Interviewer: The target is the copper chaperone PCu(A)C from Halieaceae, and the binder is an antibody Fv.

Target: MFSRILTFAGAMMLAPALVAESSGVSIENAWVRALPPVQQTTAAYLTLRNSGDAPAKVVGATVAGAGKVEIHTSREVDGLVRMEQLTTLEVAPQGTYALAPGGTHLMLFELEAMPQPGETRALCIEFASVDNVCVEAEVRKGAPTQADHHHHH

Starting design: VH: EVQLVESGGGLVQPGRSLTLSCGASGFTFSDYDMHWVRQAPGKGLEWVSGIWYDGRYTGYADSVKGRFIISRDNAKNSLYLHMRSLTAEDTALYYCAKVAGKRPLLSDVIDYWGQGTLVTVSS VL: QSVLTQPPSVSAAPGQKVAISCSGSTSDFDDFGVSWYQQFPGTAPKLLLYDNNKRPSGIPDRFSGSKSGTSATLGITGLQTGDEAVYFCSTGFWPFPIILFGGGTKLTVL

Co-folded model of the target and the binder:
Amino acid sequence: MFSRILTFAGAMMLAPALVAESSGVSIENAWVRALPPVQQTTAAYLTLRNSGDAPAKVVGATVAGAGKVEIHTSREVDGLVRMEQLTTLEVAPQGTYALAPGGTHLMLFELEAMPQPGETRALCIEFASVDNVCVEAEVRKGAPTQADHHHHH
Amino acid sequence: EVQLVESGGGLVQPGRSLTLSCGASGFTFSDYDMHWVRQAPGKGLEWVSGIWYDGRYTGYADSVKGRFIISRDNAKNSLYLHMRSLTAEDTALYYCAKVAGKRPLLSDVIDYWGQGTLVTVSS
Amino acid sequence: QSVLTQPPSVSAAPGQKVAISCSGSTSDFDDFGVSWYQQFPGTAPKLLLYDNNKRPSGIPDRFSGSKSGTSATLGITGLQTGDEAVYFCSTGFWPFPIILFGGGTKLTVL
Repeated sequence: MFSRILTFAGAMMLAPALVAESSGVSIENAWVRALPPVQQTTAAYLTLRNSGDAPAKVVGATVAGAGKVEIHTSREVDGLVRMEQLTTLEVAPQGTYALAPGGTHLMLFELEAMPQPGETRALCIEFASVDNVCVEAEVRKGAPTQADHHHHH
Repeated sequence: EVQLVESGGGLVQPGRSLTLSCGASGFTFSDYDMHWVRQAPGKGLEWVSGIWYDGRYTGYADSVKGRFIISRDNAKNSLYLHMRSLTAEDTALYYCAKVAGKRPLLSDVIDYWGQGTLVTVSS
Repeated sequence: QSVLTQPPSVSAAPGQKVAISCSGSTSDFDDFGVSWYQQFPGTAPKLLLYDNNKRPSGIPDRFSGSKSGTSATLGITGLQTGDEAVYFCSTGFWPFPIILFGGGTKLTVL
């Protein structure tokens, strides 16, 4: 079974960098919400995947064009939804952690300018024990959904 | 019974300042986001400013940003709007507005409005 | 300038039905709930519908709402002369303390 896969090891012989960089934590589906241009605050969303065997502890984030980024979550207190800042969050080994509207998210403060749909912003997640992971986050007015195909009309 | 009572409106000259107040009762004021919404005579509703329940974050309409400051005093159950550099376009009835509590989230719903306080900017 | 577009007026006879539209400028409209407010002359607005189609206590079921894509609709059936008012749609951008209003639609019951 393994021998057929290893005969294509030409790619595997070149893949030590892929294994080292992809075996830890990755960012999926990152996007920044575009709000009305007068506002200087917005949010960003993403999914963290931990393919490693140890917990991954997030200690911060950066987004290009934001002066300050905080991790916030929604918590229900006495039947009211309240925003709470997290100083850290943890992604279980072999697990995922979603930052999505209505839940945990990045709050972006002190924007140089509100980003516009169709642009991208460099977004990095900082970890306690592993290298930062960065992606290009797409700027959108809403979550990537099936509705995206209706907008071609 | 939820009550929102605005005060501090009046006739002012262009370029002057005015502070509006809203006294709240009948609910735990510090649990709810609050807004100011205005309506010029014969016109529609215009959102002016909003503030989080704890006062940490505020939002402003483009027409008032840099001139108006929203604030709240949770110990006094009071919401404020400090308005500077007033012009005739600021003439309106100013409503204090309470956001409905809890729930999911993706909807700011105003469940209670005050009676409004009238600001007239003219000579 | 308004981000939510409503027709400035609609009219219909007593007993008929009417639909009042509210259009957002983008797909972001899908992520947020739409509220509707009713305002009679000389009074403060009153919440009529929230979360697209939910009625607060005391609002009769002849008031209904829907949202599809970038459009929301307030439906009123069995029109009464007492329904003559201005109707505003609204949306917000929770968790941000920001609200948008439509320009309002004046309903005349002839």

Where is the site?

Designer: It spans strands carrying target Arg33, Met83, His105 and Met107, and loops carrying Leu35, Gln39, Leu80 and Lys141. Binder residues are marked heavy or light and numbered sequentially along each chain. All structures and outcomes here are computed predictions, with no experiment behind them.

Interviewer: What happens with light Asp31→Ala/Pro95→Leu?

Designer: It ranks far lower than the start. Light Asp31 forms a salt bridge with target Arg33 and a hydrogen bond to the Ala143 backbone, both impossible for alanine's side chain. Light Pro95 rests against target Met83 and His105. The variant has no reliable pose, so its contacts are unknown.

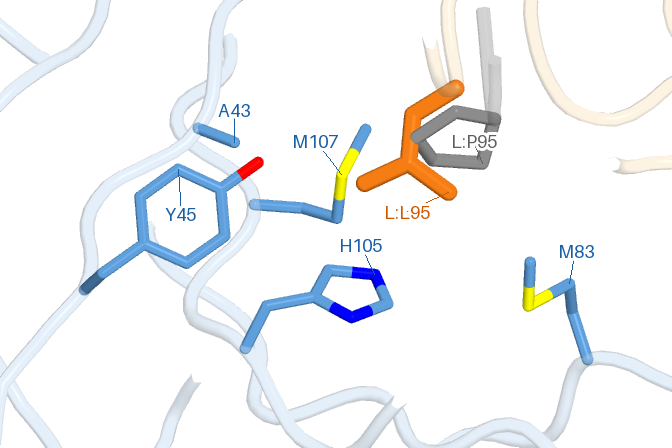
Light Pro95→Leu, with the old side chain gray, the new one orange, and target residues including Met83 and His105 blue. The close-ups each come from a single predicted structure, whose polar contacts are dashed; the description keeps to bonds found in a majority of the models.

Interviewer: And heavy Val99→Ile/light Phe96→Val?

Designer: This ranks higher and becomes the working design. Light Val96 keeps phenylalanine's contacts with target Leu35, Thr41 and Thr42, giving up Ala43 and Met107. A smaller hydrophobic group may fit more easily, though heavy position 99 could contribute despite making no consistent contact before or after.

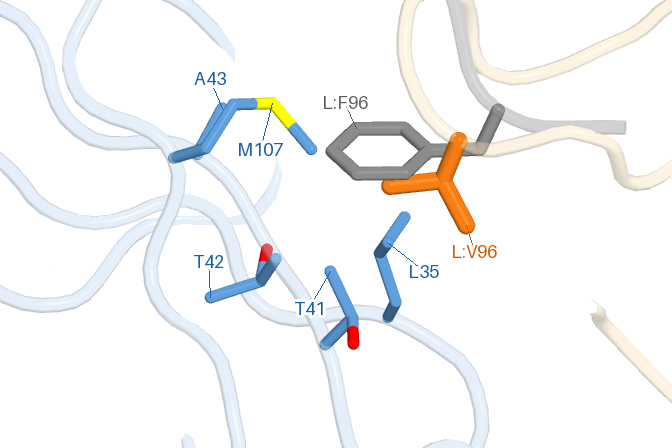
Light Phe96→Val beside target Leu35, Thr41 and Thr42.

Interviewer: What about heavy Gly101→Gln/light Phe29→Ile/light Trp94→Phe?

Designer: It ranks far below the working design. Light Trp94 covers target Met83, Gly102 and His105, whereas phenylalanine reaches only Met83, a plausible cost. Heavy Gln101 keeps a backbone hydrogen bond with target Val81 and adds packing there. Light position 29 has no stable contact either way.

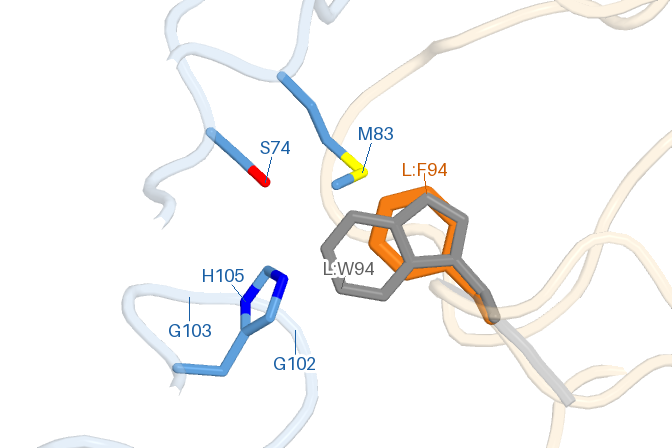
Light Trp94→Phe near target Met83, Gly102 and His105.

Interviewer: How does heavy Tyr53→Trp/heavy Gly101→Leu/light Phe32→Leu fare?

Designer: It ranks higher, and all three substitutions carry forward. Heavy Trp53 lies against target Met83, where tyrosine bonds to that backbone and touches Arg82. Heavy Leu101 retains the backbone bond to target Val81, while light Leu32 largely lets go of target Arg33. These contacts don't clearly explain the gain.

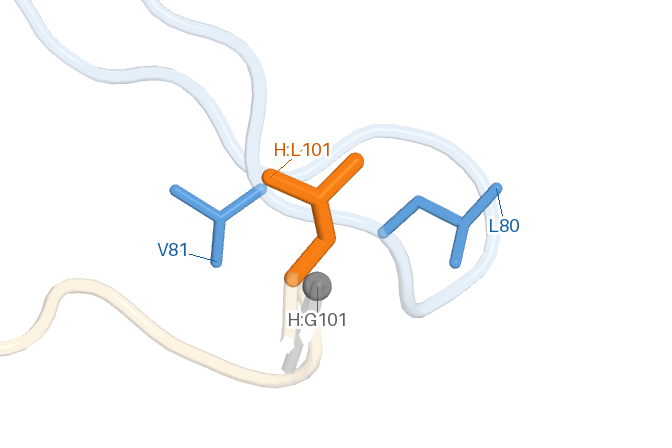
Heavy Gly101→Leu beside target Leu80 and Val81.

Interviewer: And heavy Gly59→Arg/light Trp94→His?

Designer: That pair ranks far lower and cannot be placed reliably. Heavy Gly59 only grazes target Gln39, while light Trp94 now spans target Ser74, Met83, Gly102 and His105. Histidine may be too small and polar for that patch, or arginine hard to accommodate.

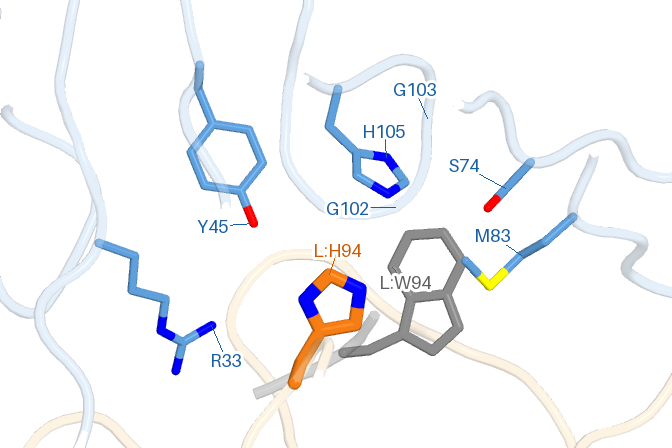
Light Trp94→His among target Ser74, Met83, Gly102 and His105.

Interviewer: What comes of light Leu32→Asp/Pro95→Tyr?

Designer: A far lower rank, with no dependable pose. Light Leu32 only brushes target Arg33, but light Pro95 nestles against target Met83, His105 and Met107. Losing proline's compact, rigid ring may disturb the loop there.

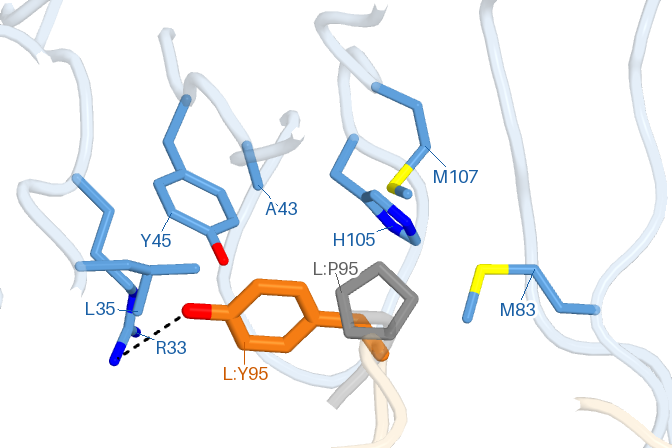
Light Pro95→Tyr near target Met83, His105 and Met107.

Interviewer: How about heavy Asp31→Arg/light Asp28→Glu?

Designer: It ranks about level, so the working design stays. Heavy Arg31 touches target Leu80 but puts a like charge beside Arg82, replacing a salt bridge. Light Glu28 loses aspartate's bridge to target Lys141 and skims Gly142 and Thr145. Those bridges appear dispensable here.

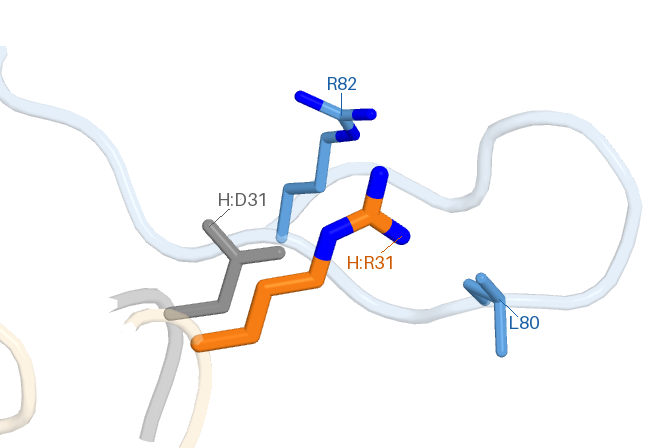
Heavy Asp31→Arg beside target Leu80 and Arg82.

Interviewer: And heavy Tyr32→Trp/heavy Leu106→Tyr/light Pro95→Ser?

Designer: This variant ranks far lower. Beforehand, heavy Tyr32 grazes target Leu80, heavy Leu106 meets target Pro101, and light Pro95 sits by target Met83, His105 and Met107. The new pose is too uncertain to interpret, though proline's loss is again a suspect.

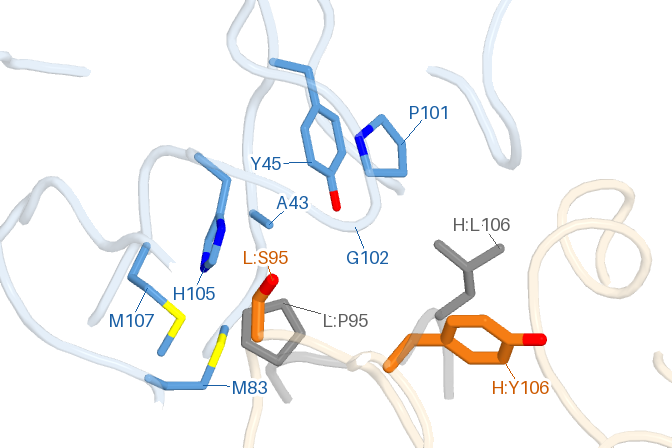
Light Pro95→Ser/heavy Leu106→Tyr with target Met83, Pro101, His105 and Met107.

Interviewer: What does light Asp31→Glu/Val96→Asn do?

Designer: It ranks far lower, and the pose shifts. Light Glu31 leaves target Arg33 and Ala143 for Lys141 and Gly142. Light Asn96 trades packing against target Leu35, Thr41 and Thr42 for hydrogen bonds to Gln39 and the Thr41 backbone. The new bonds apparently cannot repay the lost salt bridge and nonpolar contact.

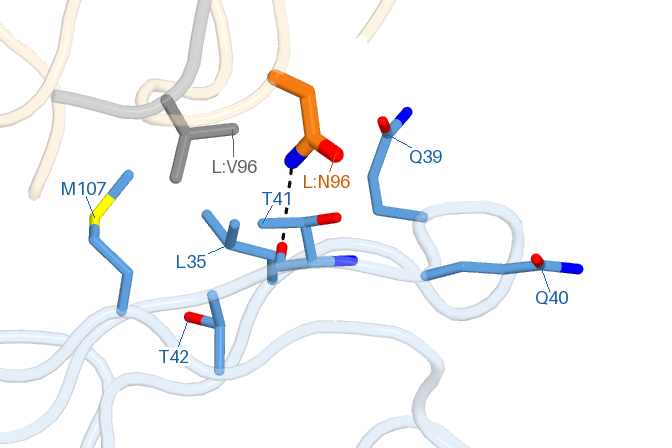
Light Val96→Asn near target Leu35, Gln39 and Thr41.

Interviewer: And heavy Gly59→Ile/light Ser27→Glu?

Designer: The pair ranks higher and joins the working design. Heavy Ile59 presses against target Gln39, which glycine hardly reaches. Light Glu27 keeps serine's contact with target Lys141, adding a salt bridge to it and a backbone hydrogen bond with Gly142. Better filling, charge pairing or both could account for the gain.

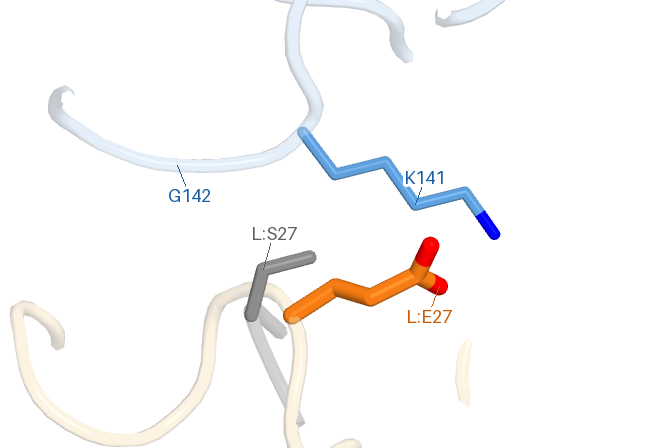
Light Ser27→Glu beside target Lys141 and Gly142.

Interviewer: What about heavy Leu106→Gly/light Glu27→Ser/light Phe93→Leu?

Designer: Its rank is far lower. Light Ser27 forfeits that salt bridge and backbone bond, and light Leu93 keeps target Leu35 but loses Arg33. Heavy position 106 gives up only a faint touch on target Gly102, yet glycine may loosen the loop, since heavy Leu101's bond to target Val81 also disappears.

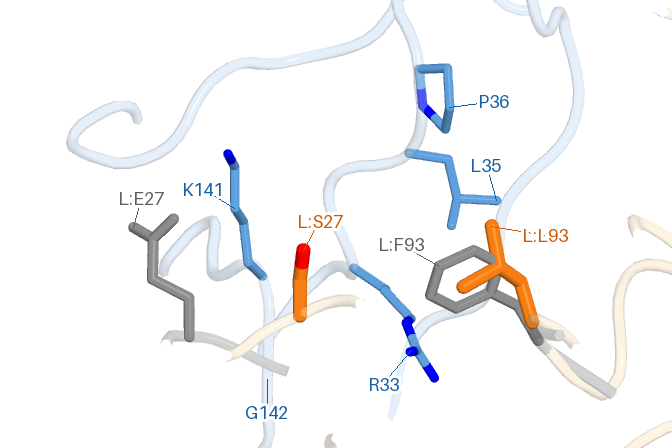
Light Glu27→Ser/Phe93→Leu near target Arg33, Leu35 and Lys141, with the old binder overlaid on the new pose.

Interviewer: And heavy Leu101→Glu/light Glu27→Ser?

Designer: It ranks far lower too, with a displaced pose. Heavy Glu101 still touches target Leu80 but loses the Val81 backbone bond, and light Ser27 no longer holds target Lys141 or Gly142. A charge beside nonpolar Leu80 may be unwelcome, although the two effects can't be separated.

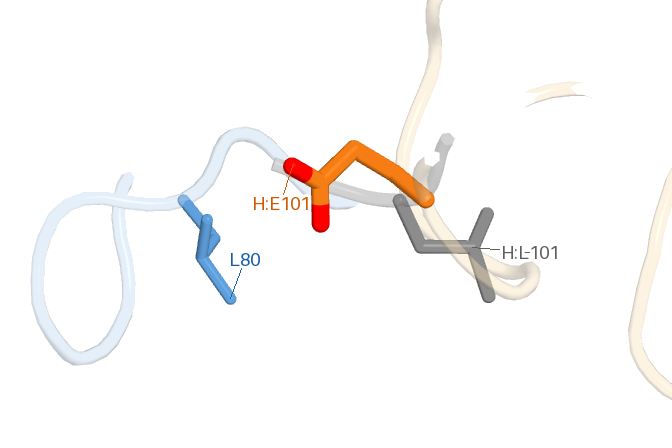
Heavy Leu101→Glu beside target Leu80, with the old binder overlaid on the new pose.

Interviewer: How does heavy Leu105→Ile/light Pro95→Ile/light Ile98→Leu do?

Designer: It lands far lower. Heavy Ile105 loses target Val81. Light Ile95 keeps target Ala43 but not His105 or Met107, and light Leu98 exchanges target Leu35 for Pro36 while retaining Gln39. All remain nonpolar, which suggests that shape matters as well as hydrophobicity.

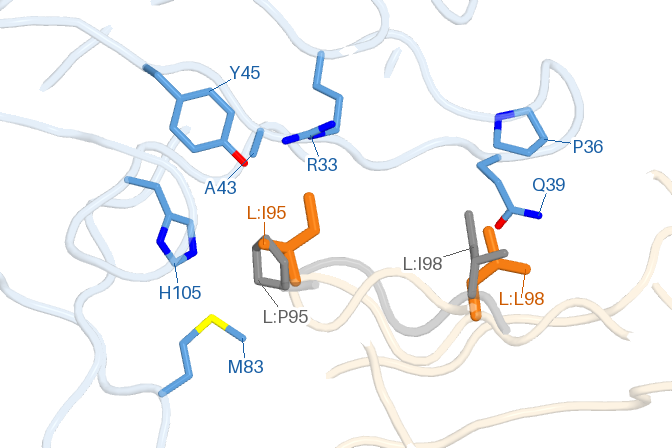
Light Pro95→Ile/Ile98→Leu among target Pro36, Gln39, Ala43 and His105.

Interviewer: And light Trp94→Phe/Val96→Phe?

Designer: The variant ranks far lower, without a trustworthy pose. It shrinks the ring lying on target Met83, Gly102 and His105 and enlarges the group against Leu35, Thr41 and Thr42. The start accommodates light Phe96, so losing tryptophan seems the likelier cause.

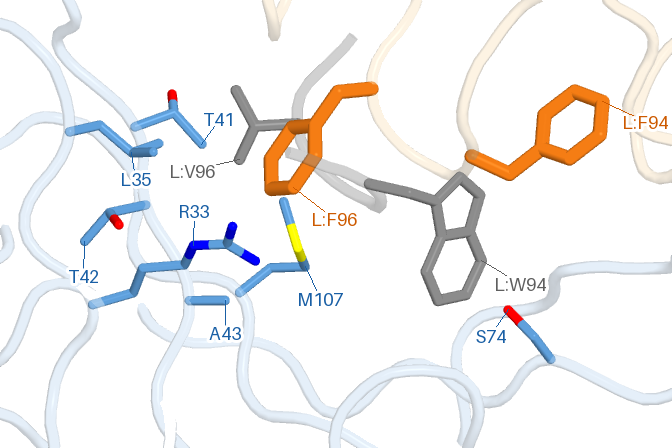
Light Trp94→Phe/Val96→Phe with target Leu35, Thr41, Ser74 and Met107.

Interviewer: What happens with heavy Tyr57→Trp/light Pro95→Leu?

Designer: Again the rank is far lower and the placement uncertain. Heavy Tyr57 hydrogen-bonds to target Thr41 and leans on Phe109, while light Pro95 contacts target Ala43, His105 and Met107. Either replacement could be responsible.

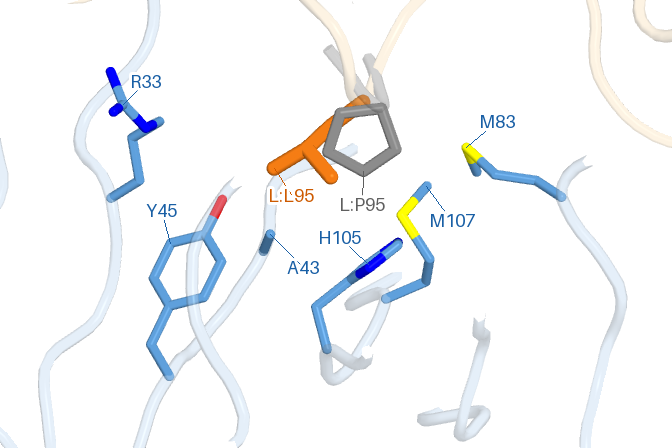
Light Pro95→Leu near target Ala43, His105 and Met107.

Interviewer: And heavy Tyr57→Trp/Leu105→Tyr?

Designer: This ranks far lower. Heavy Trp57 keeps target Thr41 and Phe109 and adds Met107, but lacks tyrosine's hydrogen bond. Heavy Tyr105 leaves target Val81 and only skims Gly102, and heavy Leu101 loses its hold on target Leu80 and Val81. The added bulk may unseat that loop.

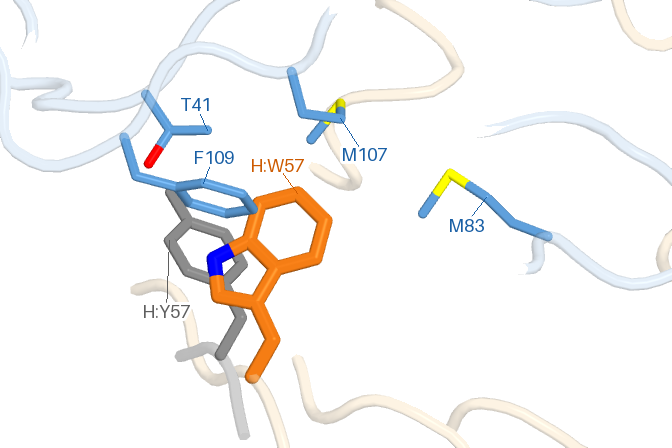
Heavy Tyr57→Trp beside target Thr41, Met107 and Phe109.

Interviewer: Which design is best overall?

Designer: The one carrying heavy Tyr53→Trp/Gly59→Ile/Val99→Ile/Gly101→Leu and light Ser27→Glu/Phe32→Leu/Phe96→Val. It ranks far higher than the start, and its interface is predicted with confidence.

Final design: VH: EVQLVESGGGLVQPGRSLTLSCGASGFTFSDYDMHWVRQAPGKGLEWVSGIWWDGRYTIYADSVKGRFIISRDNAKNSLYLHMRSLTAEDTALYYCAKIALKRPLLSDVIDYWGQGTLVTVSS VL: QSVLTQPPSVSAAPGQKVAISCSGSTEDFDDLGVSWYQQFPGTAPKLLLYDNNKRPSGIPDRFSGSKSGTSATLGITGLQTGDEAVYFCSTGFWPVPIILFGGGTKLTVL

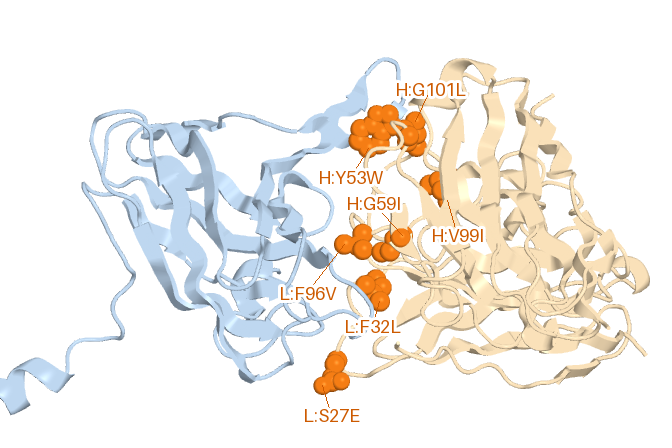
The final complex, with the target pale blue, the binder pale orange, and side chains that differ from the start as orange spheres.

Interviewer: So what does this target want from a binder?

Designer: Substitutions always come in groups here, so each preference is an inference. The predictions favor a closely fitted core: large, aromatic light Trp94 on target Met83 and His105, rigid light Pro95 against target Ala43 and Met107, and small, nonpolar light Val96 on target Leu35.

Around it, they favor acidic light Glu27 and Asp31 facing target Lys141 and Arg33, heavy Tyr57 hydrogen-bonding to target Thr41, and aliphatic heavy Ile59 against target Gln39. Leucines at heavy 101 and 105 suit target Leu80 and Val81, with the backbone bond to Val81 intact.

They disfavor replacing light Pro95, shrinking light Trp94, putting polar groups at light 96 or heavy 101, and reshaping heavy Tyr57 or Leu105, even with chemically similar side chains.